Designing a minibinder against a NUMOD4-containing HNH endonuclease

The target is a NUMOD4 motif-containing HNH endonuclease from Enterobacterales, possibly just one domain of it.

Target sequence: MQEHEEWADAFGFEEICEISSLGNVRTKPRIAKNGRKYEQVYLTKVPDRYGYLTVGINRSGKQHRKTIHRLVAKAFCRGSGEIVNHKNGVKTDNRASNLEWCTASENELHAYRTGLKFPPKNTRPGRFHSRFKGFVVATSLETGAEVILEGNTDMVSKGFSQACVSNCLRGKQKSHRGYTFNYLAGNP

The starting binder is a helical protein of 87 residues: QSKLSKERQIRVLRRFLIDKAMLHIIEKRVAKQEKKGNKKALEKALKNAEEVKRWIEEDEEELRNLGIPKFYTLTGYIKAYNKLLSQ

Predicted complex (target, then binder):
């Protein structure tokens, strides 16, 4: 089956323009009160400072700049979320089949993982994303079992004292409650 | 070892460790959604967990190809990573 271009009203601009499942935006034809005929035109796609494609939609004498991927997702993608994510990591590929609703956390992870596959030229080795710098691995001296701990809340929920874990990580204490501890991101 | 080989070992070890942390985050989300009874969010979290597990398998294969020994613990990989950084 070939992917067909479908058209729907653009959310919030239903009387003015349409959005397609392939990421095109076009005006609706109309006749003004003075008899002047306004033909359908495809709107120019302009990237924003983050690389997302936008269009300018004129309503009531004002231009409204809207991101194409959100217009496509509202019209053609099931579900909802905070953010629209590009599944293949290409910000200009606004086909409905390439878009999904996600949380901000899921979008950040996906963008990071996509960057691991296609790294920028000047990626510095050895740096962790700041979210992962606080991860700790606790290892049982008795069994060798490992527990990943994300911050103080995780430590307390597993019966650990943050102060004692910190002392272990700093080398001030050999073990705590039968466990040794290591930073996931390596020693600072 | 060559400088280029060491840099690639560091990069792939870092990626492996990040993927393990991400799996931990997603597994916590799975538990949360199971408790809440949100079937749609649970299905998506489980699908994401499977994808990250596949990333981890790829990382492990690449590490073997780069000559990093197989460790049976996450701590073994962390120590190998720290050793490479200290050189």
């Amino acid at each position: 089956m070939q992917e067909h271009e479908e058209w729907a009203d653009a959310f919030g601009f239903e009387e003015i323009c349409e959005i397609s499942s392939l990421g095109n935006v076009r005006t609706k034809p109309r006749i003004a009160k003075n008899g002047r005929k306004y033909e359908q035109v495809y709107l120019t796609k302009v990237p924003d400072r983050y690389g997302y494609l936008t269009v300018g939609i004129n309503r009531s004498g004002k231009q409204h700049r809207k991101t194409i991927h959100r217009l496509v997702a509202k019209a053609f993608c099931r579900g909802s979320g905070e953010i629209v994510n590009h599944k293949n990591g290409v910000k200009t590929d606004n086909r409905a089949s390439n878009l999904e609703w996600c949380t901000a956390s899921e979008n950040e992870l996906h963008a990071y993982r996509t960057g691991l596959k296609f790294p920028p030229k000047n990626t510095r080795p050895g740096r962790f994303h700041s979210r992962f710098k606080g991860f700790v691995v606790a290892t049982s001296l008795e069994t060798g079992a490992e527990v990943i701990l994300e911050g103080n809340t995780d430590m307390v929920s597993k019966g650990f004292s943050q102060a004692c874990v910190s002392n272990c990580l700093r080398g001030k204490q050999k073990s705590h409650r039968g466990y040794t501890f290591n930073y996931l991101a390596g020693n600072p | 070892q060559s400088k280029l080989s060491k840099e690639r070992q560091i990069r792939v070890l870092r990626r492996f460790l990040i993927d393990k942390a991400m799996l931990h985050i997603i597994e916590k989300r799975v538990a949360k959604q199971e408790k809440k009874g949100n079937k749609k969010a649970l299905e998506k979290a489980l699908k994401n967990a499977e994808e990250v597990k596949r990333w981890i398998e790829e990382d492990e294969e690449e590490l073997r190809n780069l000559g990093i020994p197989k460790f049976y613990t996450l701590t073994g990989y962390i120590k190998a990573y720290n050793k490479l950084l200290s050189q």

The site spans a target helix carrying Leu109, Tyr112 and Arg113, a hydrophobic patch including Phe132, Phe135, Val137 and Ile148, and the tail around Leu184. Acidic residues such as Glu146 and Glu150 border it. All structures and changes in binding here are computed, and none is confirmed by measurement.

Each trial mutates the best binder so far, called the parent, and is compared with it. Mutated residues belong to the binder, and the partners they touch belong to the target.

1. Q: How do Arg15 to Glu and Leu74 to Gly affect the thermodynamic favourability of binding?

A: It is predicted to fall sharply, and no reliable complex emerges. Glu15 could relieve repulsion from target Arg113, but Gly74 removes a side chain resting on target Val137, Ile148 and Leu184. Glycine also tends to weaken helices, making it the likelier culprit.

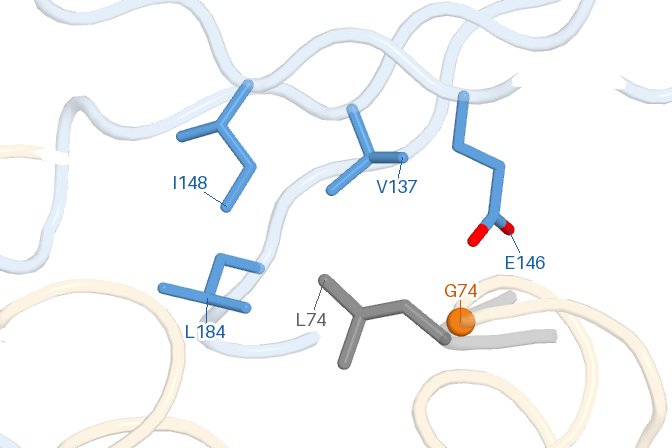
Leu74 to Gly on the parent's pose near target Val137, Ile148 and Leu184, with the old side chain gray, the new orange and target residues blue. Dashes in these pictures mark polar contacts in a single prediction; a bond that most other predictions lack is treated as absent in the text.

2. Q: Could Arg14 to Trp, Leu17 to Tyr, Ile25 to Gln and Thr75 to Ile give a tighter hold?

A: No, the predicted hold is far looser, with no dependable placement. Tyr17 adds bulk beside target Leu184, while Trp14 replaces a residue only grazing Phe128. Gln25 brings polarity to target Phe132 and Phe135, and Ile75 cannot make threonine's side-chain hydrogen bonds to Thr139 and Glu146. Those last mismatches look costly.

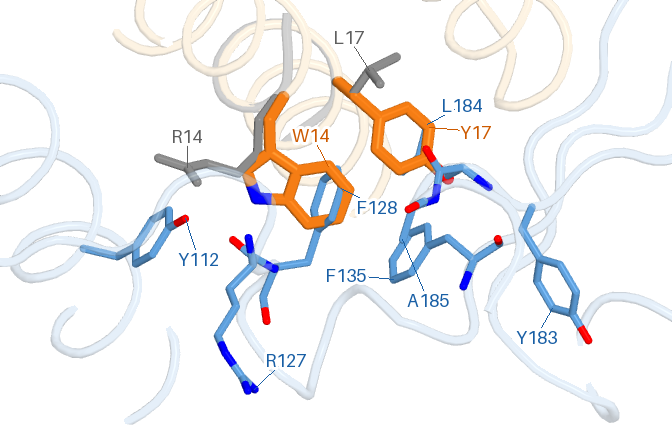
Arg14 to Trp and Leu17 to Tyr on the parent's pose, near target Phe128, Phe135 and Leu184.

3. Q: In the model, do Ile25 to Ala and Lys44 to Phe tighten or loosen the complex?

A: They loosen it, leaving the modelled position uncertain. Alanine offers target Phe132 and Phe135 less surface than isoleucine, and Phe44 cannot keep the salt bridge to target Glu100. Either loss could matter.

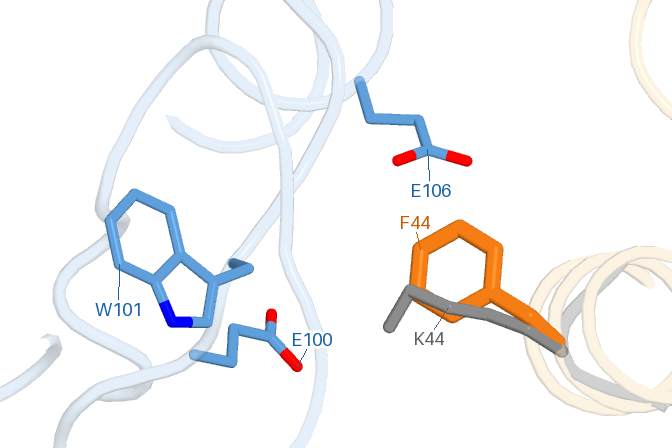
Lys44 to Phe on the parent's pose, near target Glu100, Trp101 and Glu106.

4. Q: If you tried His24 to Tyr and Ile25 to Tyr, what would you anticipate for binding?

A: A predicted decline, without a trustworthy pose. His24 lies against target Ile148 and hydrogen-bonds to Asp154, while Ile25 meets the phenylalanines. Adjacent tyrosines may be too bulky here, suggesting that fit matters as well as hydrophobicity.

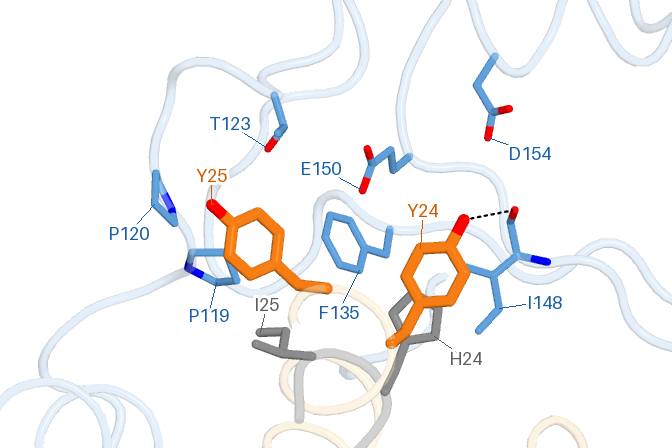
His24 to Tyr and Ile25 to Tyr, with target Phe135, Ile148, Glu150 and Asp154.

5. Q: Should we worry that Glu58 to Gln and Tyr81 to Ile might harm binding?

A: No, they are predicted to enhance it greatly, and this variant becomes the parent. Gln58 gives up a salt bridge to target Arg113 and only brushes Ser105 and Leu109. Ile81 skims target Ala185 and Gly186, where tyrosine pressed against Ala185. The binder shifts: its Leu74 leaves target Val137, while its Arg14 hydrogen-bonds to the backbone of target Ala185 and Asn187. This new grip on the tail may explain the gain, though neither mutation can be credited alone.

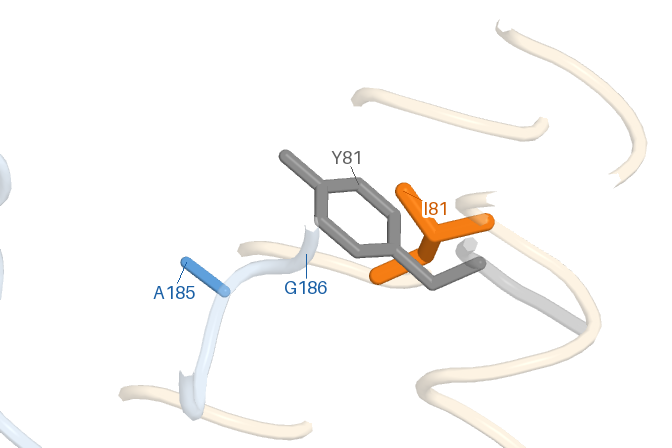
Tyr81 to Ile near target Ala185 and Gly186, with the old binder laid onto the new pose.

6. Q: What do Arg14 to Phe, Asn48 to Asp, Gln58 to Glu and Leu74 to Ile do to the favourability of binding?

A: It drops steeply in the prediction. Phe14 trades hydrogen bonds to the target's tail for packing against Phe128, His129 and Phe132. Asp48 puts negative charge near target Glu100, Glu58 finds no lasting partner, and Ile74 keeps leucine's contacts. As the binder shifts, its Ile25 also leaves target Phe132. The new aromatic packing apparently cannot repay these costs.

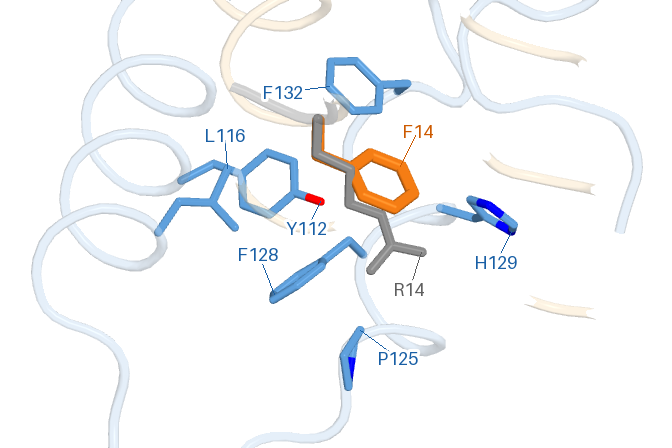
Arg14 to Phe near target Phe128, His129 and Phe132, with the old binder laid onto the new pose.

7. Q: Could Lys28 to Tyr and Gln58 to His strengthen the hold on the target?

A: No, a much weaker hold is predicted, and the binder has no clear placement. Tyr28 lacks the charge that pairs lysine with target Glu150. Gln58 makes only glancing contacts, so the lost salt bridge is the more evident suspect.

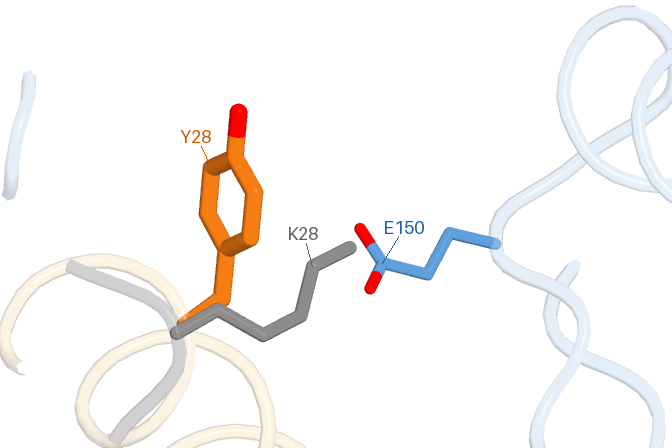
Lys28 to Tyr on the parent's pose, beside target Glu150.

8. Q: Do Leu4 to Thr and Ile81 to Lys tighten or loosen the modelled complex?

A: They loosen it greatly in the model, with no reliable pose. Leu4 has no stable partner, and Ile81 only skims target Ala185 and Gly186. These contacts do not explain so large a loss.

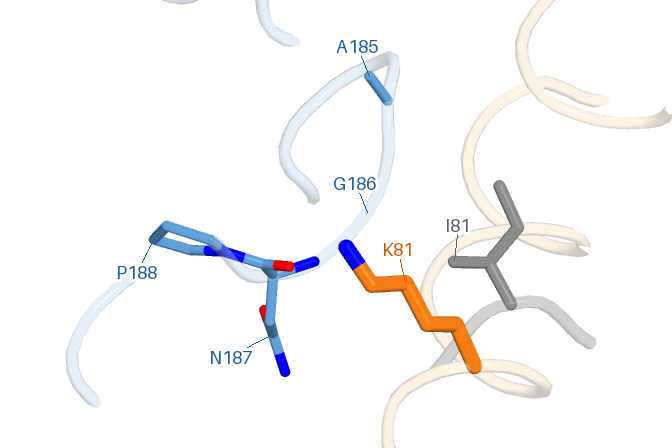
Ile81 to Lys on the parent's pose, near target Ala185, Gly186 and Asn187.

9. Q: What would you expect for binding from Leu4 to Gly and Arg11 to Ala?

A: A large predicted decline, with the binder sitting differently. Position 4 stays clear of the target, while Ala11 loses a salt bridge to target Glu100 and gains nothing in return. That uncompensated loss, or glycine loosening the first helix, could contribute.

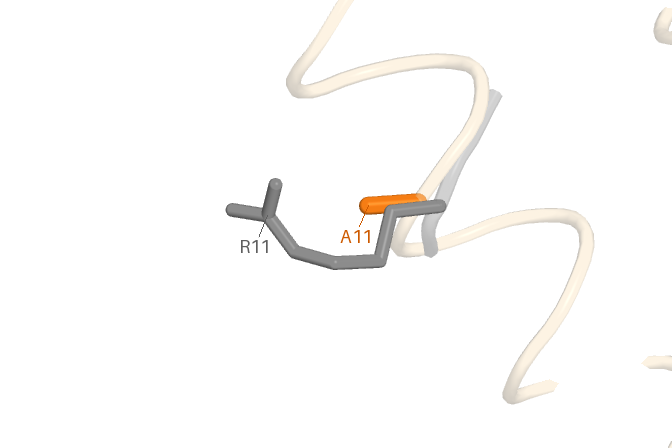
Arg11 to Ala, with the old binder laid onto the new pose and no target residue close enough to draw.

10. Q: Is there cause to fear for binding with Arg14 to Leu and His24 to Phe?

A: Yes, it is predicted to worsen greatly, and no convincing complex forms. Leu14 cannot hydrogen-bond to the backbone of target Ala185 and Asn187. Phe24 might still cover target Ile148, but cannot keep the hydrogen bond that histidine now makes to Glu150. These partners seem to need polar groups.

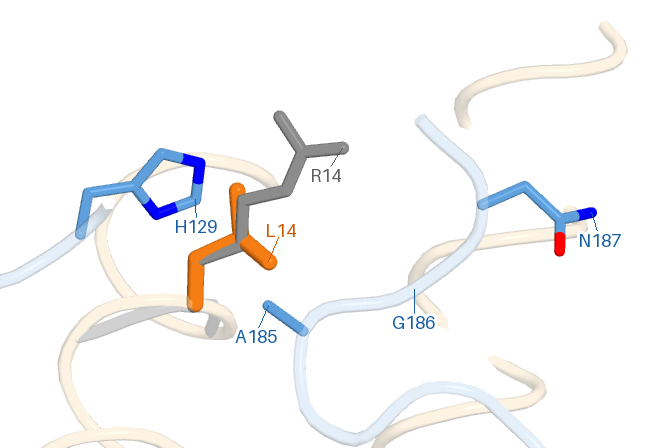
Arg14 to Leu on the parent's pose, near target His129, Ala185 and Asn187.

11. Q: How does the favourability of binding respond to Lys28 to Met, Glu51 to Gln, Leu74 to Ala and Ile78 to Val?

A: It is computed to go far down, and the binder adopts another pose. Met28 loses the salt bridge to target Glu150, while position 51 remains unpartnered. Ala74 moves from target Glu146 and Ile148 to Phe135. Val78 leaves target Val137, Asn182 and Leu184 for Phe135, Ile148 and Glu150. The smaller side chains may no longer hold the third helix in place.

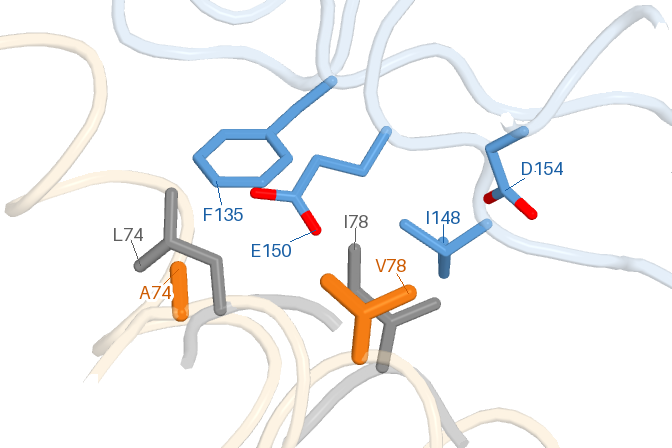
Ile78 to Val and Leu74 to Ala near target Phe135, Ile148 and Glu150, with the old binder laid onto the new pose.

12. Q: Could His24 to Lys, Glu62 to Tyr, Thr73 to Tyr and Asn82 to Thr tighten the hold?

A: No, the predicted hold is far looser and the placement unresolved. Tyr62 removes a negative charge near target Glu106, which might help. However, the others alter His24's fit against target Ile148 and Glu150, Thr73's packing against Glu146, and Asn82's hydrogen bond to the Asn187 backbone. Their effects cannot be separated.

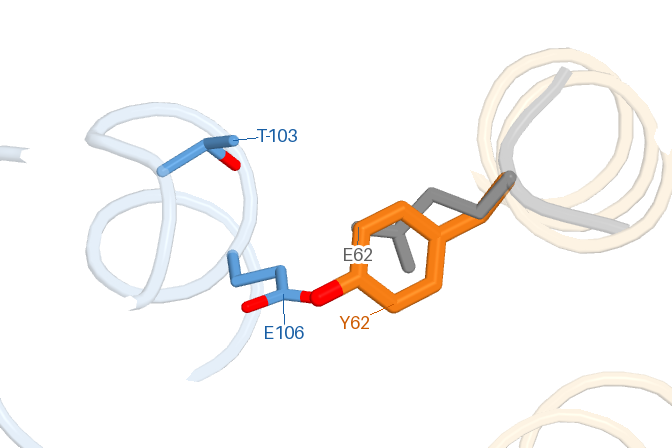
Glu62 to Tyr on the parent's pose, near target Thr103 and Glu106.

13. Q: Does the model tighten or loosen the complex with Arg8 to Gln, Arg14 to Leu, Thr73 to Ser and Thr75 to Gln?

A: It predicts a much looser complex of uncertain geometry. Gln8 forfeits a salt bridge to target Glu106, Leu14 cannot hydrogen-bond to the tail, and Ser73 offers target Glu146 less surface. Gln75 remains polar but may be too long to bridge target Thr139 and Glu146.

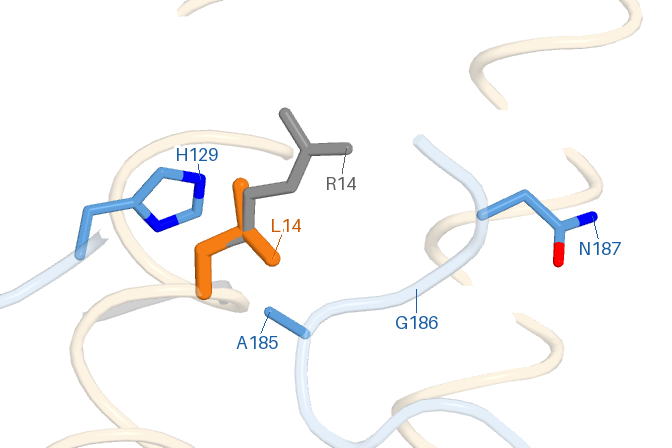
Arg14 to Leu on the parent's pose, beside target Ala185, Gly186 and Asn187.

14. Q: If you tried Leu4 to Ile, Arg11 to Leu, Arg15 to Asn and Arg29 to Glu, what would you anticipate?

A: An improvement in predicted binding, making this the new parent. Ile4 stays off the target. Leu11 exchanges the salt bridge to target Glu100 for packing against Arg124 and Pro125. Asn15 gives up a salt bridge to target Glu106 but escapes repulsion from Arg113, lightly touching Tyr112 and its surroundings. Glu29 rests on target Thr103 and hydrogen-bonds to Ser105, where arginine had no lasting partner.

The binder shifts, its Asp19 losing target Arg113 while its Met22, Ile25 and Asn48 gain packing along the target helix. Less positive charge may suit the target's arginines, but no mutation is tested alone.

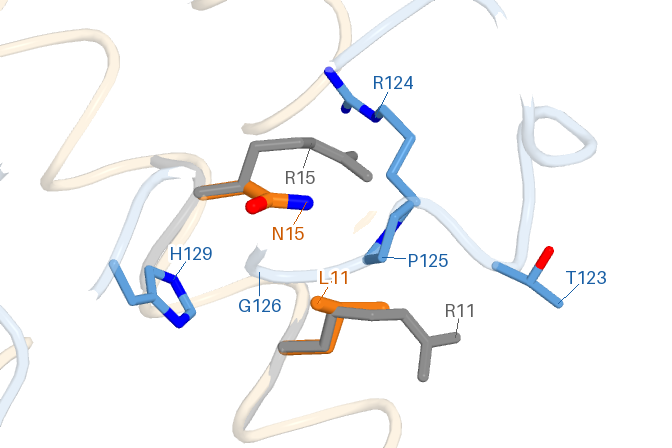
Arg15 to Asn and Arg11 to Leu near target Arg124, Pro125 and His129, with the old binder laid onto the new pose.

15. Q: Should we be concerned for binding with Leu11 to Phe, Asp59 to Gly, Glu62 to Lys and Thr75 to Pro?

A: Yes, it is predicted to suffer badly, with no dependable pose. Asp59 and Glu62 both pair with target Arg124; glycine removes the charge and lysine reverses it. Phe11 adds bulk in the same region. Pro75 has neither a hydroxyl nor a backbone NH, so probably breaks the hydrogen bonds to target Thr139 and Glu146.

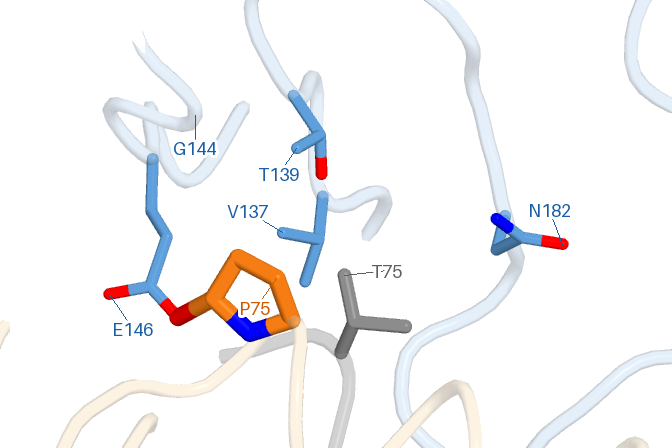
Thr75 to Pro, with target Val137, Thr139, Glu146 and Asn182.

16. Q: How is the favourability of binding affected by Ile18 to Leu, Asp19 to Gln, His24 to Phe and Glu29 to Gln?

A: The prediction is a steep fall, without a settled complex. Ile18 fits against target Tyr112, His129 and Phe132, and leucine branches differently. Asp19, His24 and Glu29 hydrogen-bond to target Tyr112, Glu150 and Ser105 respectively. Phenylalanine cannot do so, and the glutamines change reach or charge, so several modest mismatches may add up.

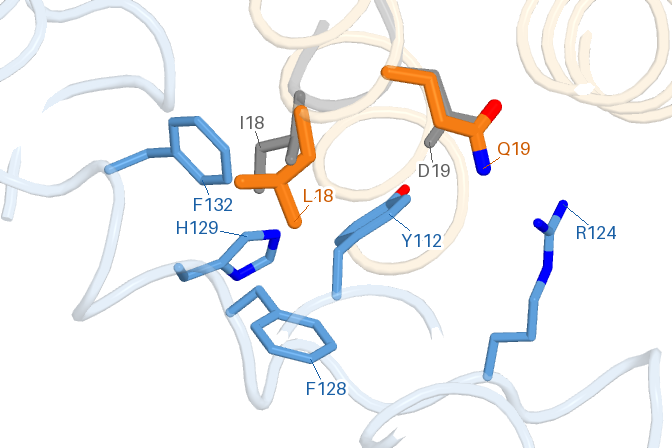
Ile18 to Leu and Asp19 to Gln on the parent's pose, near target Tyr112, His129 and Phe132.

17. Q: Could Ile26 to Gly and Thr75 to Asn give a firmer hold?

A: No, the predicted hold stays similar, and the parent is kept. Asn75 preserves the hydrogen bonds to target Thr139 and Glu146 and adds Asn182, while Gly26 loses target Leu109. The binder shifts, its Ile18 leaving target Tyr112 and His129 for Phe128 and its Asp19 losing the hydrogen bond to Tyr112. Gains and losses may cancel.

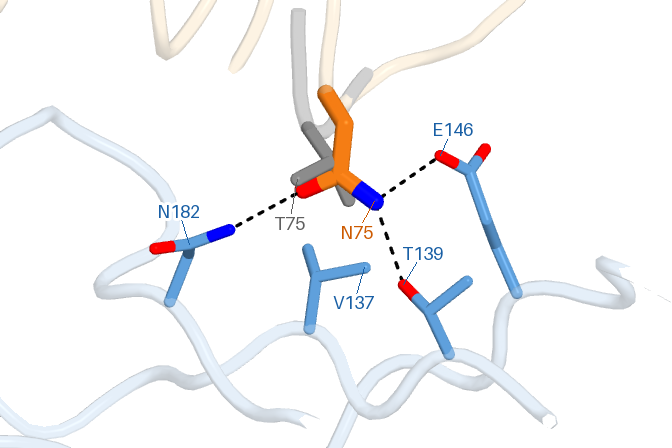
Thr75 to Asn, with target Thr139, Glu146 and Asn182.

18. Q: In the model, do Arg8 to Ser and Asn82 to Tyr tighten or loosen the complex?

A: They are predicted to loosen it greatly. Position 8 has no stable partner in either this parent or the variant. Tyr82 leans on target Gly186 but loses asparagine's hydrogen bond to the Asn187 backbone, and binder Ile18 loses target His129. A weaker grip on the tail is a plausible cause.

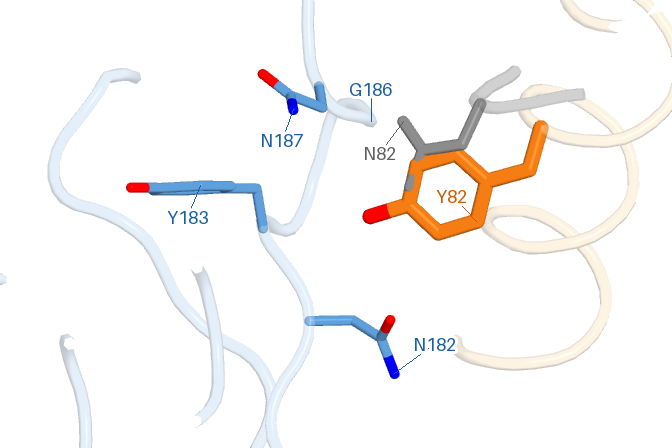
Asn82 to Tyr, with target Asn182, Gly186 and Asn187.

The best design overall comes from trial 14. It carries Leu4 to Ile, Arg11 to Leu, Arg15 to Asn, Arg29 to Glu, Glu58 to Gln and Tyr81 to Ile. It is predicted to bind far better than the start, through a confidently modelled interface.

Final sequence: QSKISKERQILVLRNFLIDKAMLHIIEKEVAKQEKKGNKKALEKALKNAEEVKRWIEQDEEELRNLGIPKFYTLTGYIKAINKLLSQ

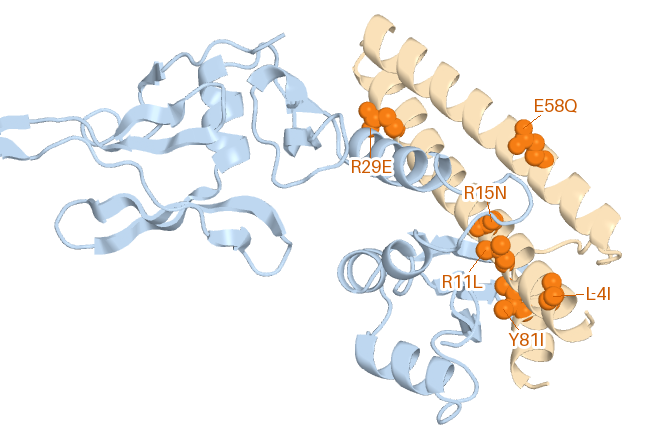
The final complex, with the target pale blue, the binder pale orange and side chains that differ from the start as orange spheres.

What does this target want from a binder? Every trial combines mutations, so individual preferences are inferences. The predictions favor a hydrophobic face: binder Ile18, Ala21, Met22, Ile25 and Trp55 cover target Leu109, Tyr112, Phe132 and Phe135. Binder Leu17, Leu74 and Ile78 cover target Val137, Ile148 and Leu184, and binder Leu11 meets target Pro125.

Around that face, they favor matched polar groups. Binder Arg14 and Asn82 hydrogen-bond to the backbone of the target's tail, and a short polar residue at binder position 75, Thr or Asn, reaches target Thr139 and Glu146. Binder His24 and Lys28 suit target Glu150, binder Asp19 and Glu29 suit target Tyr112 and Ser105, and acids at binder positions 51, 59 and 62 pair with target Arg113 and Arg124.

The predictions disfavor shrinking binder positions 25, 74 and 78, putting hydrophobic side chains at 14, 28 or 75, crowding 24 and 25 with larger rings, and placing like charges face to face.